# Side-chain chemistry at a nanobody–HPr interface

How do you hold on to a protein surface made largely of exposed strands? Its polar side chains and free backbone groups are comfortable in water, so a binder must replace the hydrogen bonds it displaces while covering whatever nonpolar surface is available. Our target, an HPr family phosphocarrier from Succinatimonas hippei, poses this problem. The structures and binding effects that follow may be plausible, but all are predictions and none has been measured.

The target sequence: MIEFSFRISDGKCIHTRPAGELAKLLSAFSSDVTIEHKNQVADGKNLMSLMSLNLRGGDVIKIQIHGTDEIKVQHQCEYFLLNNF

The starting nanobody, numbered sequentially along its chain: QVQLVESGGGLVQAGGSLRLSCAASGFTFSIRHGWWYRQAPGKEREWVAAILGRGGRTWYADSVKGRFTISRDNAKNTVYLQMNSLKPEDTAVYYCNVVIPKNPLIMIRYWGQGTQVTVSA

Here is the predicted structure of the unmutated complex.
Amino acid sequence: MIEFSFRISDGKCIHTRPAGELAKLLSAFSSDVTIEHKNQVADGKNLMSLMSLNLRGGDVIKIQIHGTDEIKVQHQCEYFLLNNF
Amino acid sequence: QVQLVESGGGLVQAGGSLRLSCAASGFTFSIRHGWWYRQAPGKEREWVAAILGRGGRTWYADSVKGRFTISRDNAKNTVYLQMNSLKPEDTAVYYCNVVIPKNPLIMIRYWGQGTQVTVSA
């Protein structure tokens, strides 16, 4: 299992388009992916679940990945987060 | 009500062993993933071990692999952490937790109160 934290850039928020792109990216992999903010946990492969976190700039999220391709998922997820949030 | 109660912590010399227990109520571990985390003084809480609800597959952090074993007793609704070959670096408060659906879109992580493990040189 892999776990890492990410801080959303000031002036950014997760809205429908980037959340949908993230969910689509993560859905290409077999590993389970969860995104957590303050004990609320979302399915990283589910757009509506991600939107329900109501993330804003400055929020720190924790990402957990477990599965056979978890290292590849971590790299793709980190790259996406850094370039979009 | 979801409740998790850790027990079995204590003071032990380096090289020793302890077995932690996490007794659960309000849900069943047989269908939920069980997790152990730890937090040393001045450090962030870190993942240690996991056991999947279905199939019981186990996962370990590299720092504890080969020394710690997570297991589950479904009859007692309890998850265990067997800690062998303990090192002073393993000194921390150990927490179990579970993630439970609140609704179709969001899950909630619930934590126990923690149990102190102290490993002396």

In the starting model, the binder's CDR3 runs alongside the target strand containing Q40 and V41 and reaches the helix spanning M48 to L53. The binder's W35 and W47 rest on target M1, while its Y37 hydrogen-bonds to target E3 and Q64. Each round changes the baseline, the best design so far.

## R109->Y

We begin in CDR3 with R109->Y, which is expected to reduce affinity sharply. The arginine forms a salt bridge with target E36 and a hydrogen bond to Q64, while its backbone pairs with target N39. Tyrosine has no positive charge to offer E36, a likely reason why the variant finds no reliable binding mode.

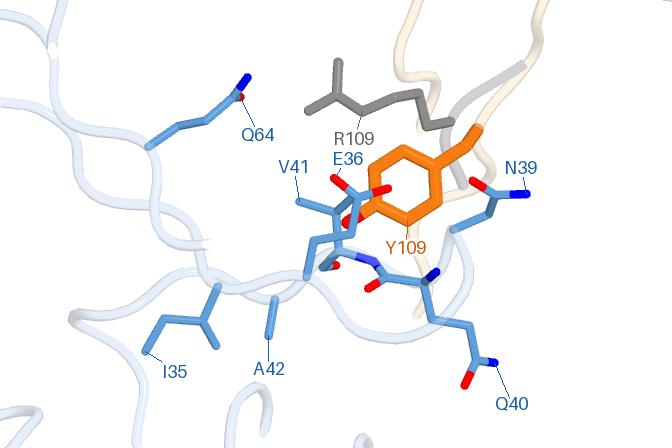
R109->Y laid onto the earlier pose near target E36, N39 and Q64, with the old side chain in gray, the new one in orange and target residues in blue. Dashes in these pictures mark polar contacts in a single prediction; the text counts only contacts that most of the models share.

## V99->F

V99->F, also in CDR3, is predicted to destabilize the complex severely. Valine makes a nonpolar contact with target V41, whereas the phenylalanine variant cannot be placed with confidence. A rigid ring may be too bulky here.

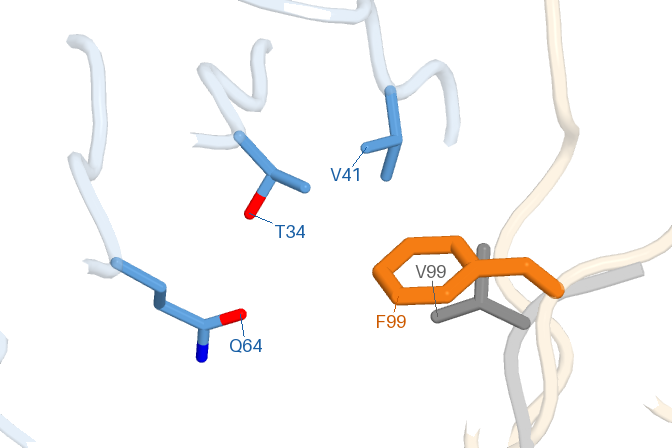
V99->F with target T34, V41 and Q64.

## I106->F

A large reduction in affinity is expected from I106->F. This CDR3 isoleucine lies between Q40 on the target's strand and S52 and L53 on its helix. Phenylalanine leaves the pose uncertain, suggesting that a flat ring fits that space poorly despite being hydrophobic.

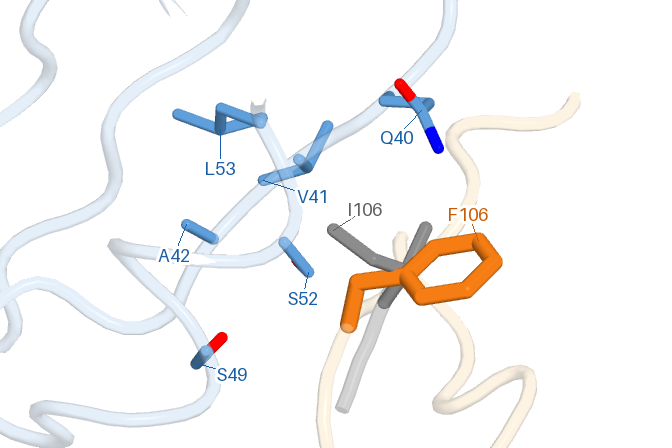
I106->F among target Q40, S52 and L53.

## L105->K

Next door, L105->K is predicted to destabilize the complex greatly. Leucine leans against target M48 and S49, and its backbone hydrogen-bonds to S49. No dependable pose emerges with lysine, perhaps because its charge is costly to bury beside a methionine.

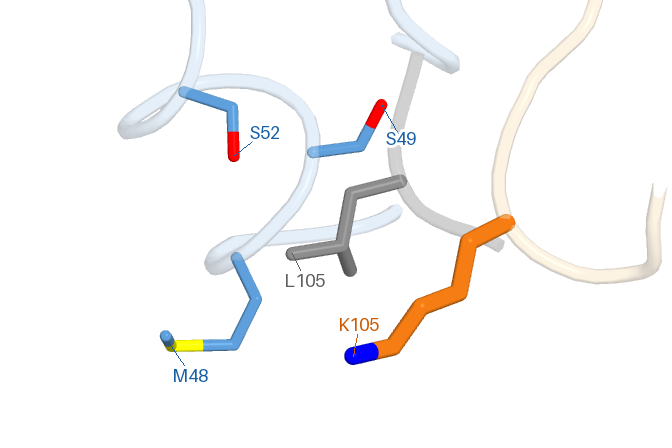
L105->K superimposed on the earlier pose, near target M48, S49 and S52.

## M107->V

With M107->V, we expect affinity to be much reduced. This CDR3 methionine pairs backbone to backbone with target V41 and also lies against it. Valine could in principle keep the backbone bond, yet its binding mode is unresolved. The shorter, branched side chain may cover V41 less well.

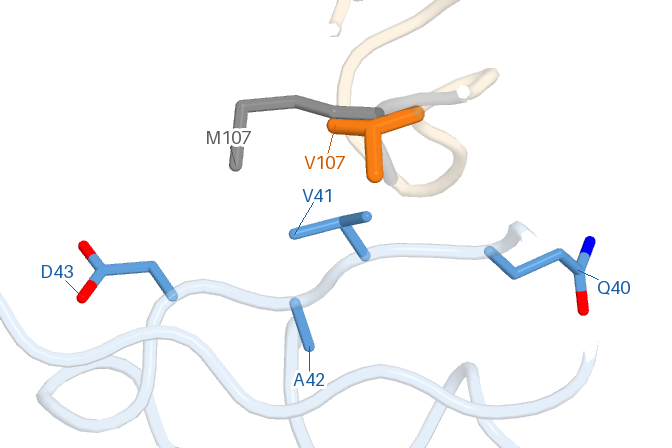
M107->V overlaid on the earlier pose, alongside target Q40, V41 and A42.

## R109->F

R109->F is predicted to destabilize the complex heavily. Phenylalanine can supply neither the salt bridge to target E36 nor the hydrogen bond to Q64, and no convincing pose results. An aromatic ring, with or without a hydroxyl, seems a poor partner for this polar patch.

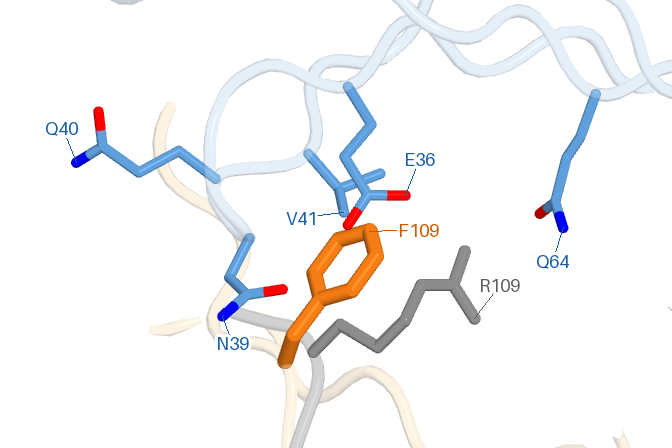
R109->F placed on the earlier pose, near target E36, N39 and Q64.

## L105->I

Even the isomer swap L105->I is expected to reduce affinity drastically. Leucine's fit against target M48 and S49 gives way to an uncertain pose. Isoleucine branches closer to the main chain, which might disturb the backbone hydrogen bond to S49.

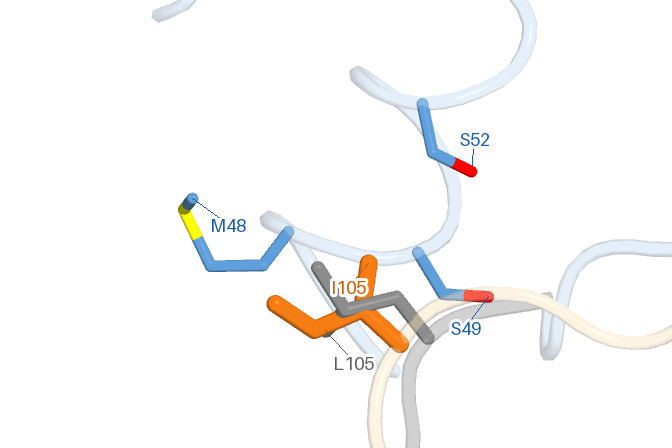
L105->I facing target M48, S49 and S52.

## V99->L

V99->L is predicted to stabilize the complex substantially, and it becomes the baseline. Leucine touches target V41 just as valine does, but the interface shifts elsewhere. The binder's W35 leaves target M1 and hydrogen-bonds to H66, its W47 settles against H66, and its R57 gains a salt bridge to target D32. Meanwhile, binder Y37 lets go of target E3.

One extra carbon may seat the nanobody differently, bringing these partners together without the bulk of phenylalanine.

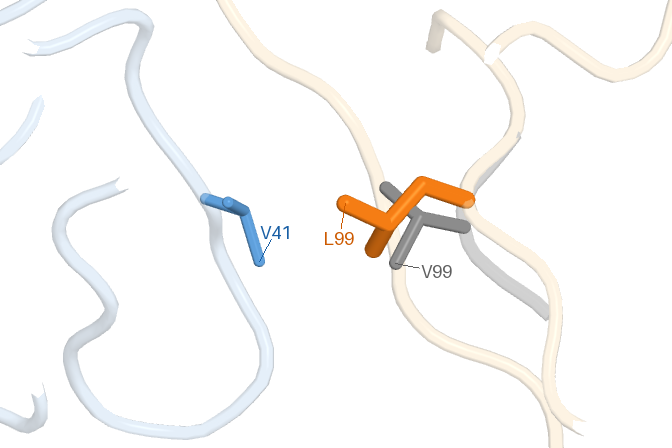
V99->L beside target V41.

## I106->T

On this new baseline, I106->T is expected to reduce affinity considerably. Threonine stays against target Q40 and makes a hydrogen bond to S52, but loses isoleucine's packing with S52 and L53. The polar bond apparently cannot pay for that loss. Together with phenylalanine, this points to a need for a medium-sized aliphatic side chain.

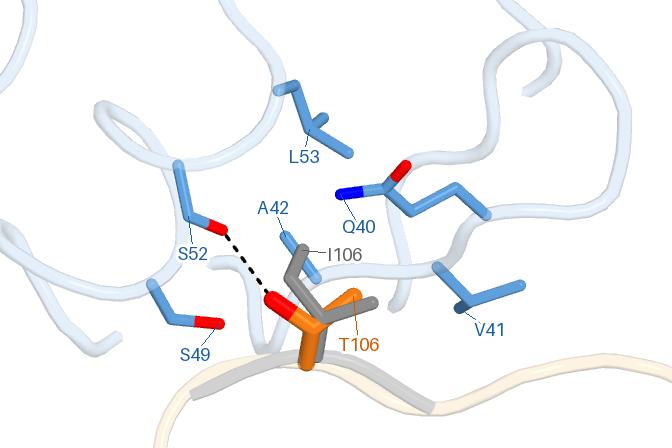
I106->T near target Q40, S52 and L53.

## L105->A

L105->A is expected to leave affinity essentially unchanged, and the baseline keeps its leucine. Alanine gives up the packing against target M48 and S49 but preserves the backbone hydrogen bond to S49. So the side chain seems to add little, at least with L99 present. Lysine and isoleucine, both tried on the starting design, probably introduce problems of their own.

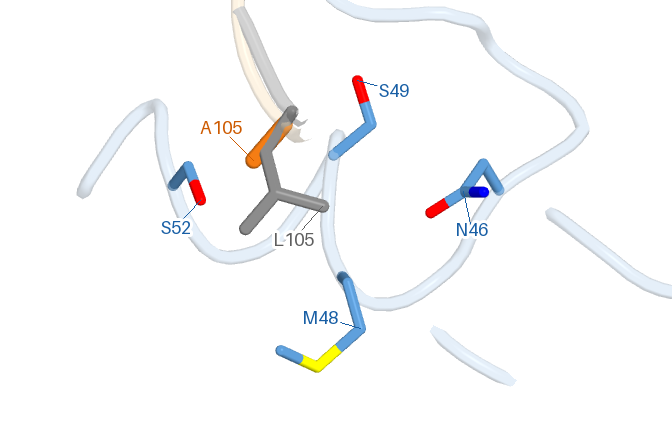
L105->A near target M48, S49 and S52.

## L99->M

For L99->M, the prediction is a strongly destabilized complex. Methionine still touches target V41, but the binder's W35, W47 and L52 all lose contacts with target H66. Binder Y37 returns to target E3, and binder I106 picks up target A42.

This partly restores the starting arrangement. Of the side chains tried at 99, leucine's particular length and branching seem best at supporting the H66 contacts.

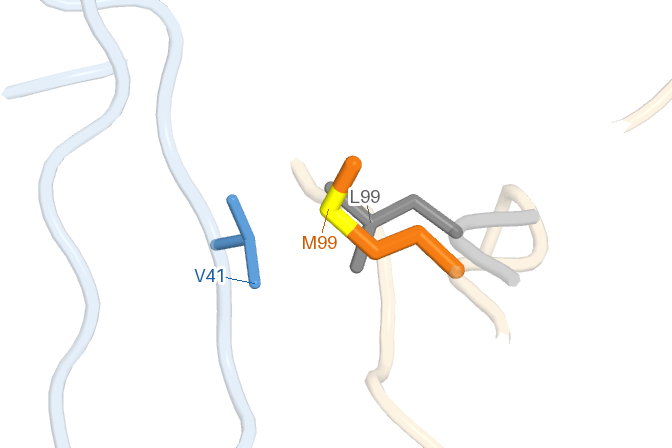
L99->M next to target V41.

## R57->S

Moving to CDR2, R57->S is expected to reduce affinity steeply. Arginine bridges to target D32 and hydrogen-bonds to the backbone of target S30, while the short, neutral serine makes no lasting contact. Again the binder's W35, W47 and L52 lose their hold on target H66, and its Y37 bonds to E3. The arginine plausibly anchors this whole side of the interface.

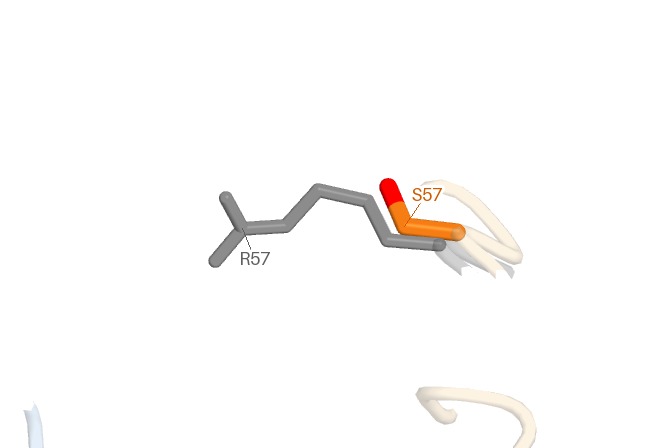
R57->S with the old binder laid onto the new pose, and no target residue near enough to draw.

## W59->Y

Marked destabilization of the complex is predicted for W59->Y, also in CDR2. Tryptophan spreads over target H66, G67 and T68, whereas the smaller tyrosine keeps no stable contact. The same neighboring contacts with H66 disappear, and binder Y37 goes back to target E3. Substitutions at separate positions thus produce much the same shift, suggesting that the contacts around H66 depend on one another.

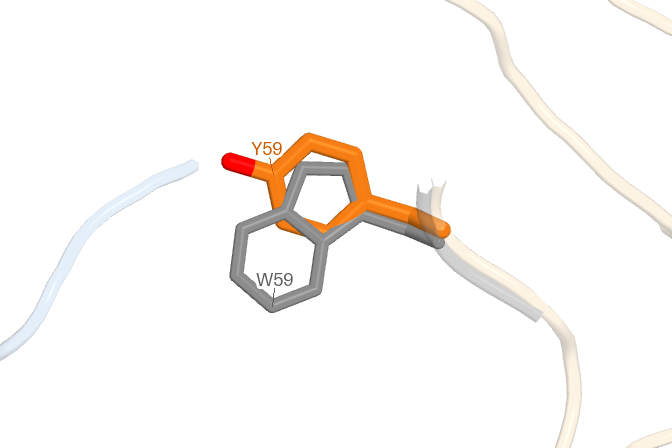
W59->Y with the old binder overlaid on the new pose, and no target residue within drawing range.

## F29->G

F29->G, in CDR1, is expected to enhance affinity greatly, and it joins V99->L in the baseline. Neither phenylalanine nor glycine has a persistent contact with the target. The gains appear in CDR3, where L105 now touches target S52 and I108 touches target N39. Glycine might let the loops settle differently, but the contacts do not really explain an effect this large.

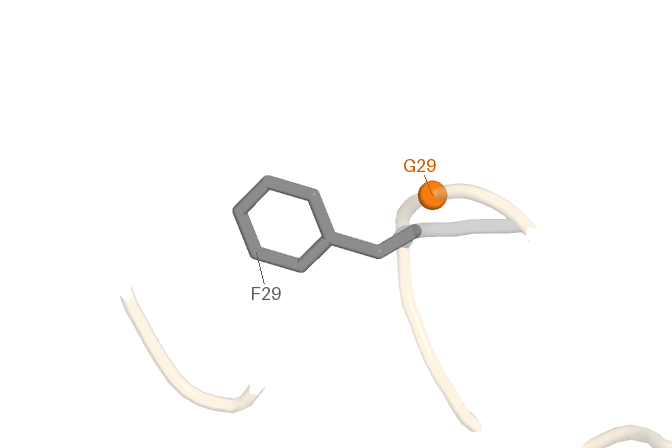
F29->G, with no target residue close enough to show.

## R109->G

R109->G is predicted to destabilize this complex badly. Glycine only grazes target N39, forfeiting the arginine's packing and salt bridge with E36 and its hydrogen bond to Q64. Binder W35 gains a bond to Q64, but binder L105 slips off target S52. Since glycine adds no bulk, crowding alone is unlikely to explain this position's sensitivity.

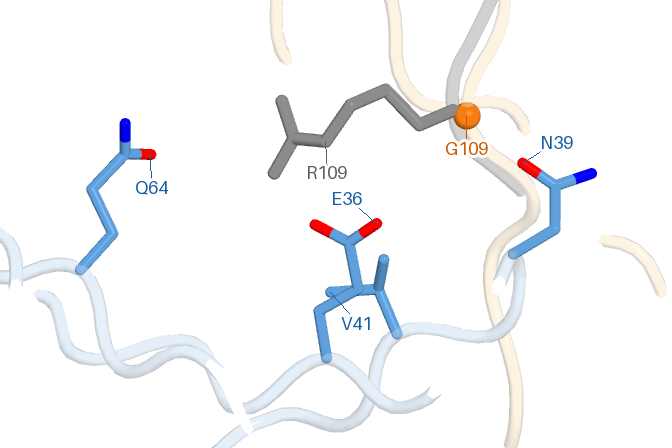
R109->G near target E36, N39 and Q64.

## W35->Q

Little change in affinity is expected from W35->Q in CDR1, so tryptophan stays in the baseline. The indole lies against target Q64 and hydrogen-bonds to H66. Glutamine hydrogen-bonds to both, while binder R109 loses its own bond to Q64. The trade looks about even, suggesting that a hydrogen-bonding group can serve here without a ring.

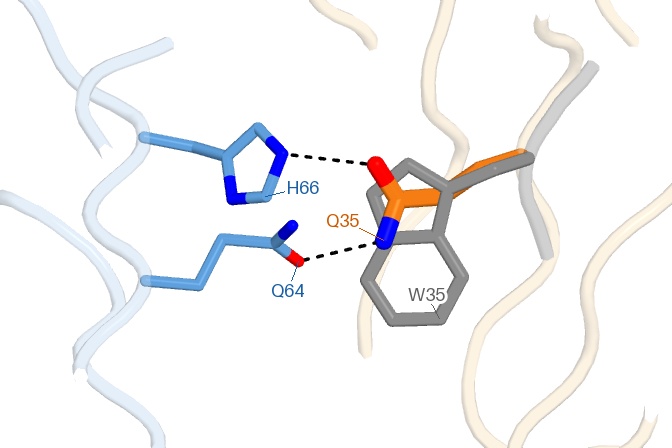
W35->Q with target Q64 and H66.

## R109->E

Reversing the charge with R109->E is expected to reduce affinity profoundly. Where arginine pairs with target E36 and bonds to Q64, glutamate would bring one carboxylate up to another. No credible pose is found, consistent with repulsion added to the loss of the salt bridge.

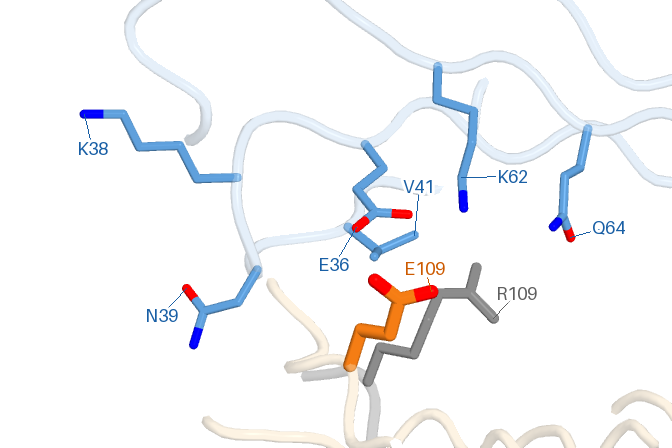
R109->E near target E36, K38 and Q64.

## What this target wants from a binder

The best design overall carries F29->G + V99->L. Its modelled interface is confident, and it is predicted to form a far more stable complex than the starting nanobody.

Its sequence: QVQLVESGGGLVQAGGSLRLSCAASGFTGSIRHGWWYRQAPGKEREWVAAILGRGGRTWYADSVKGRFTISRDNAKNTVYLQMNSLKPEDTAVYYCNVLIPKNPLIMIRYWGQGTQVTVSA

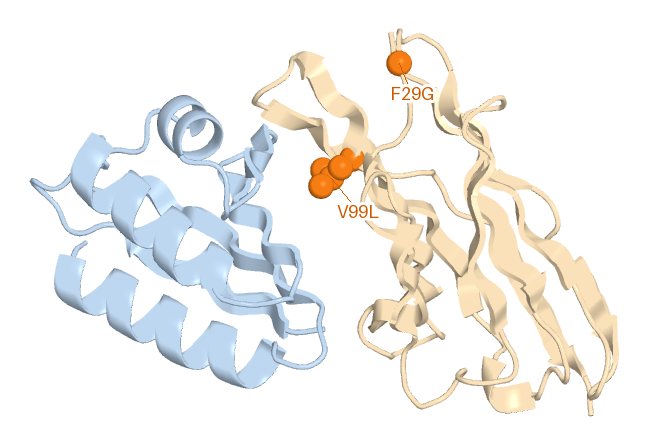
The whole final complex, with the target in pale blue, the binder in pale orange and the substituted positions as orange spheres.

The predictions favor a CDR3 that follows the target's strand with closely fitted nonpolar side chains: L99 and M107 against target V41, and I106 between target Q40 and L53. They also favor an arginine at each acidic anchor, binder R109 for target E36 and binder R57 for target D32. Around target H66, they prefer the broad ring of binder W59, accompanied by binder W47 and L52.

There is some freedom. Binder position 35 accepts tryptophan or glutamine, both able to hydrogen-bond to target H66. Position 105 accepts leucine or alanine, both keeping the backbone bond to target S49. Away from direct contact, glycine is favored over phenylalanine at binder position 29, for reasons that remain unclear.

The predictions argue against replacing either arginine, putting phenylalanine at 99 or 106, making 106 polar, or placing lysine at 105. They also warn against seemingly mild swaps: methionine at 99, isoleucine at 105, valine at 107 and tyrosine at 59. On this surface, a side chain's shape appears to matter as much as its chemical class.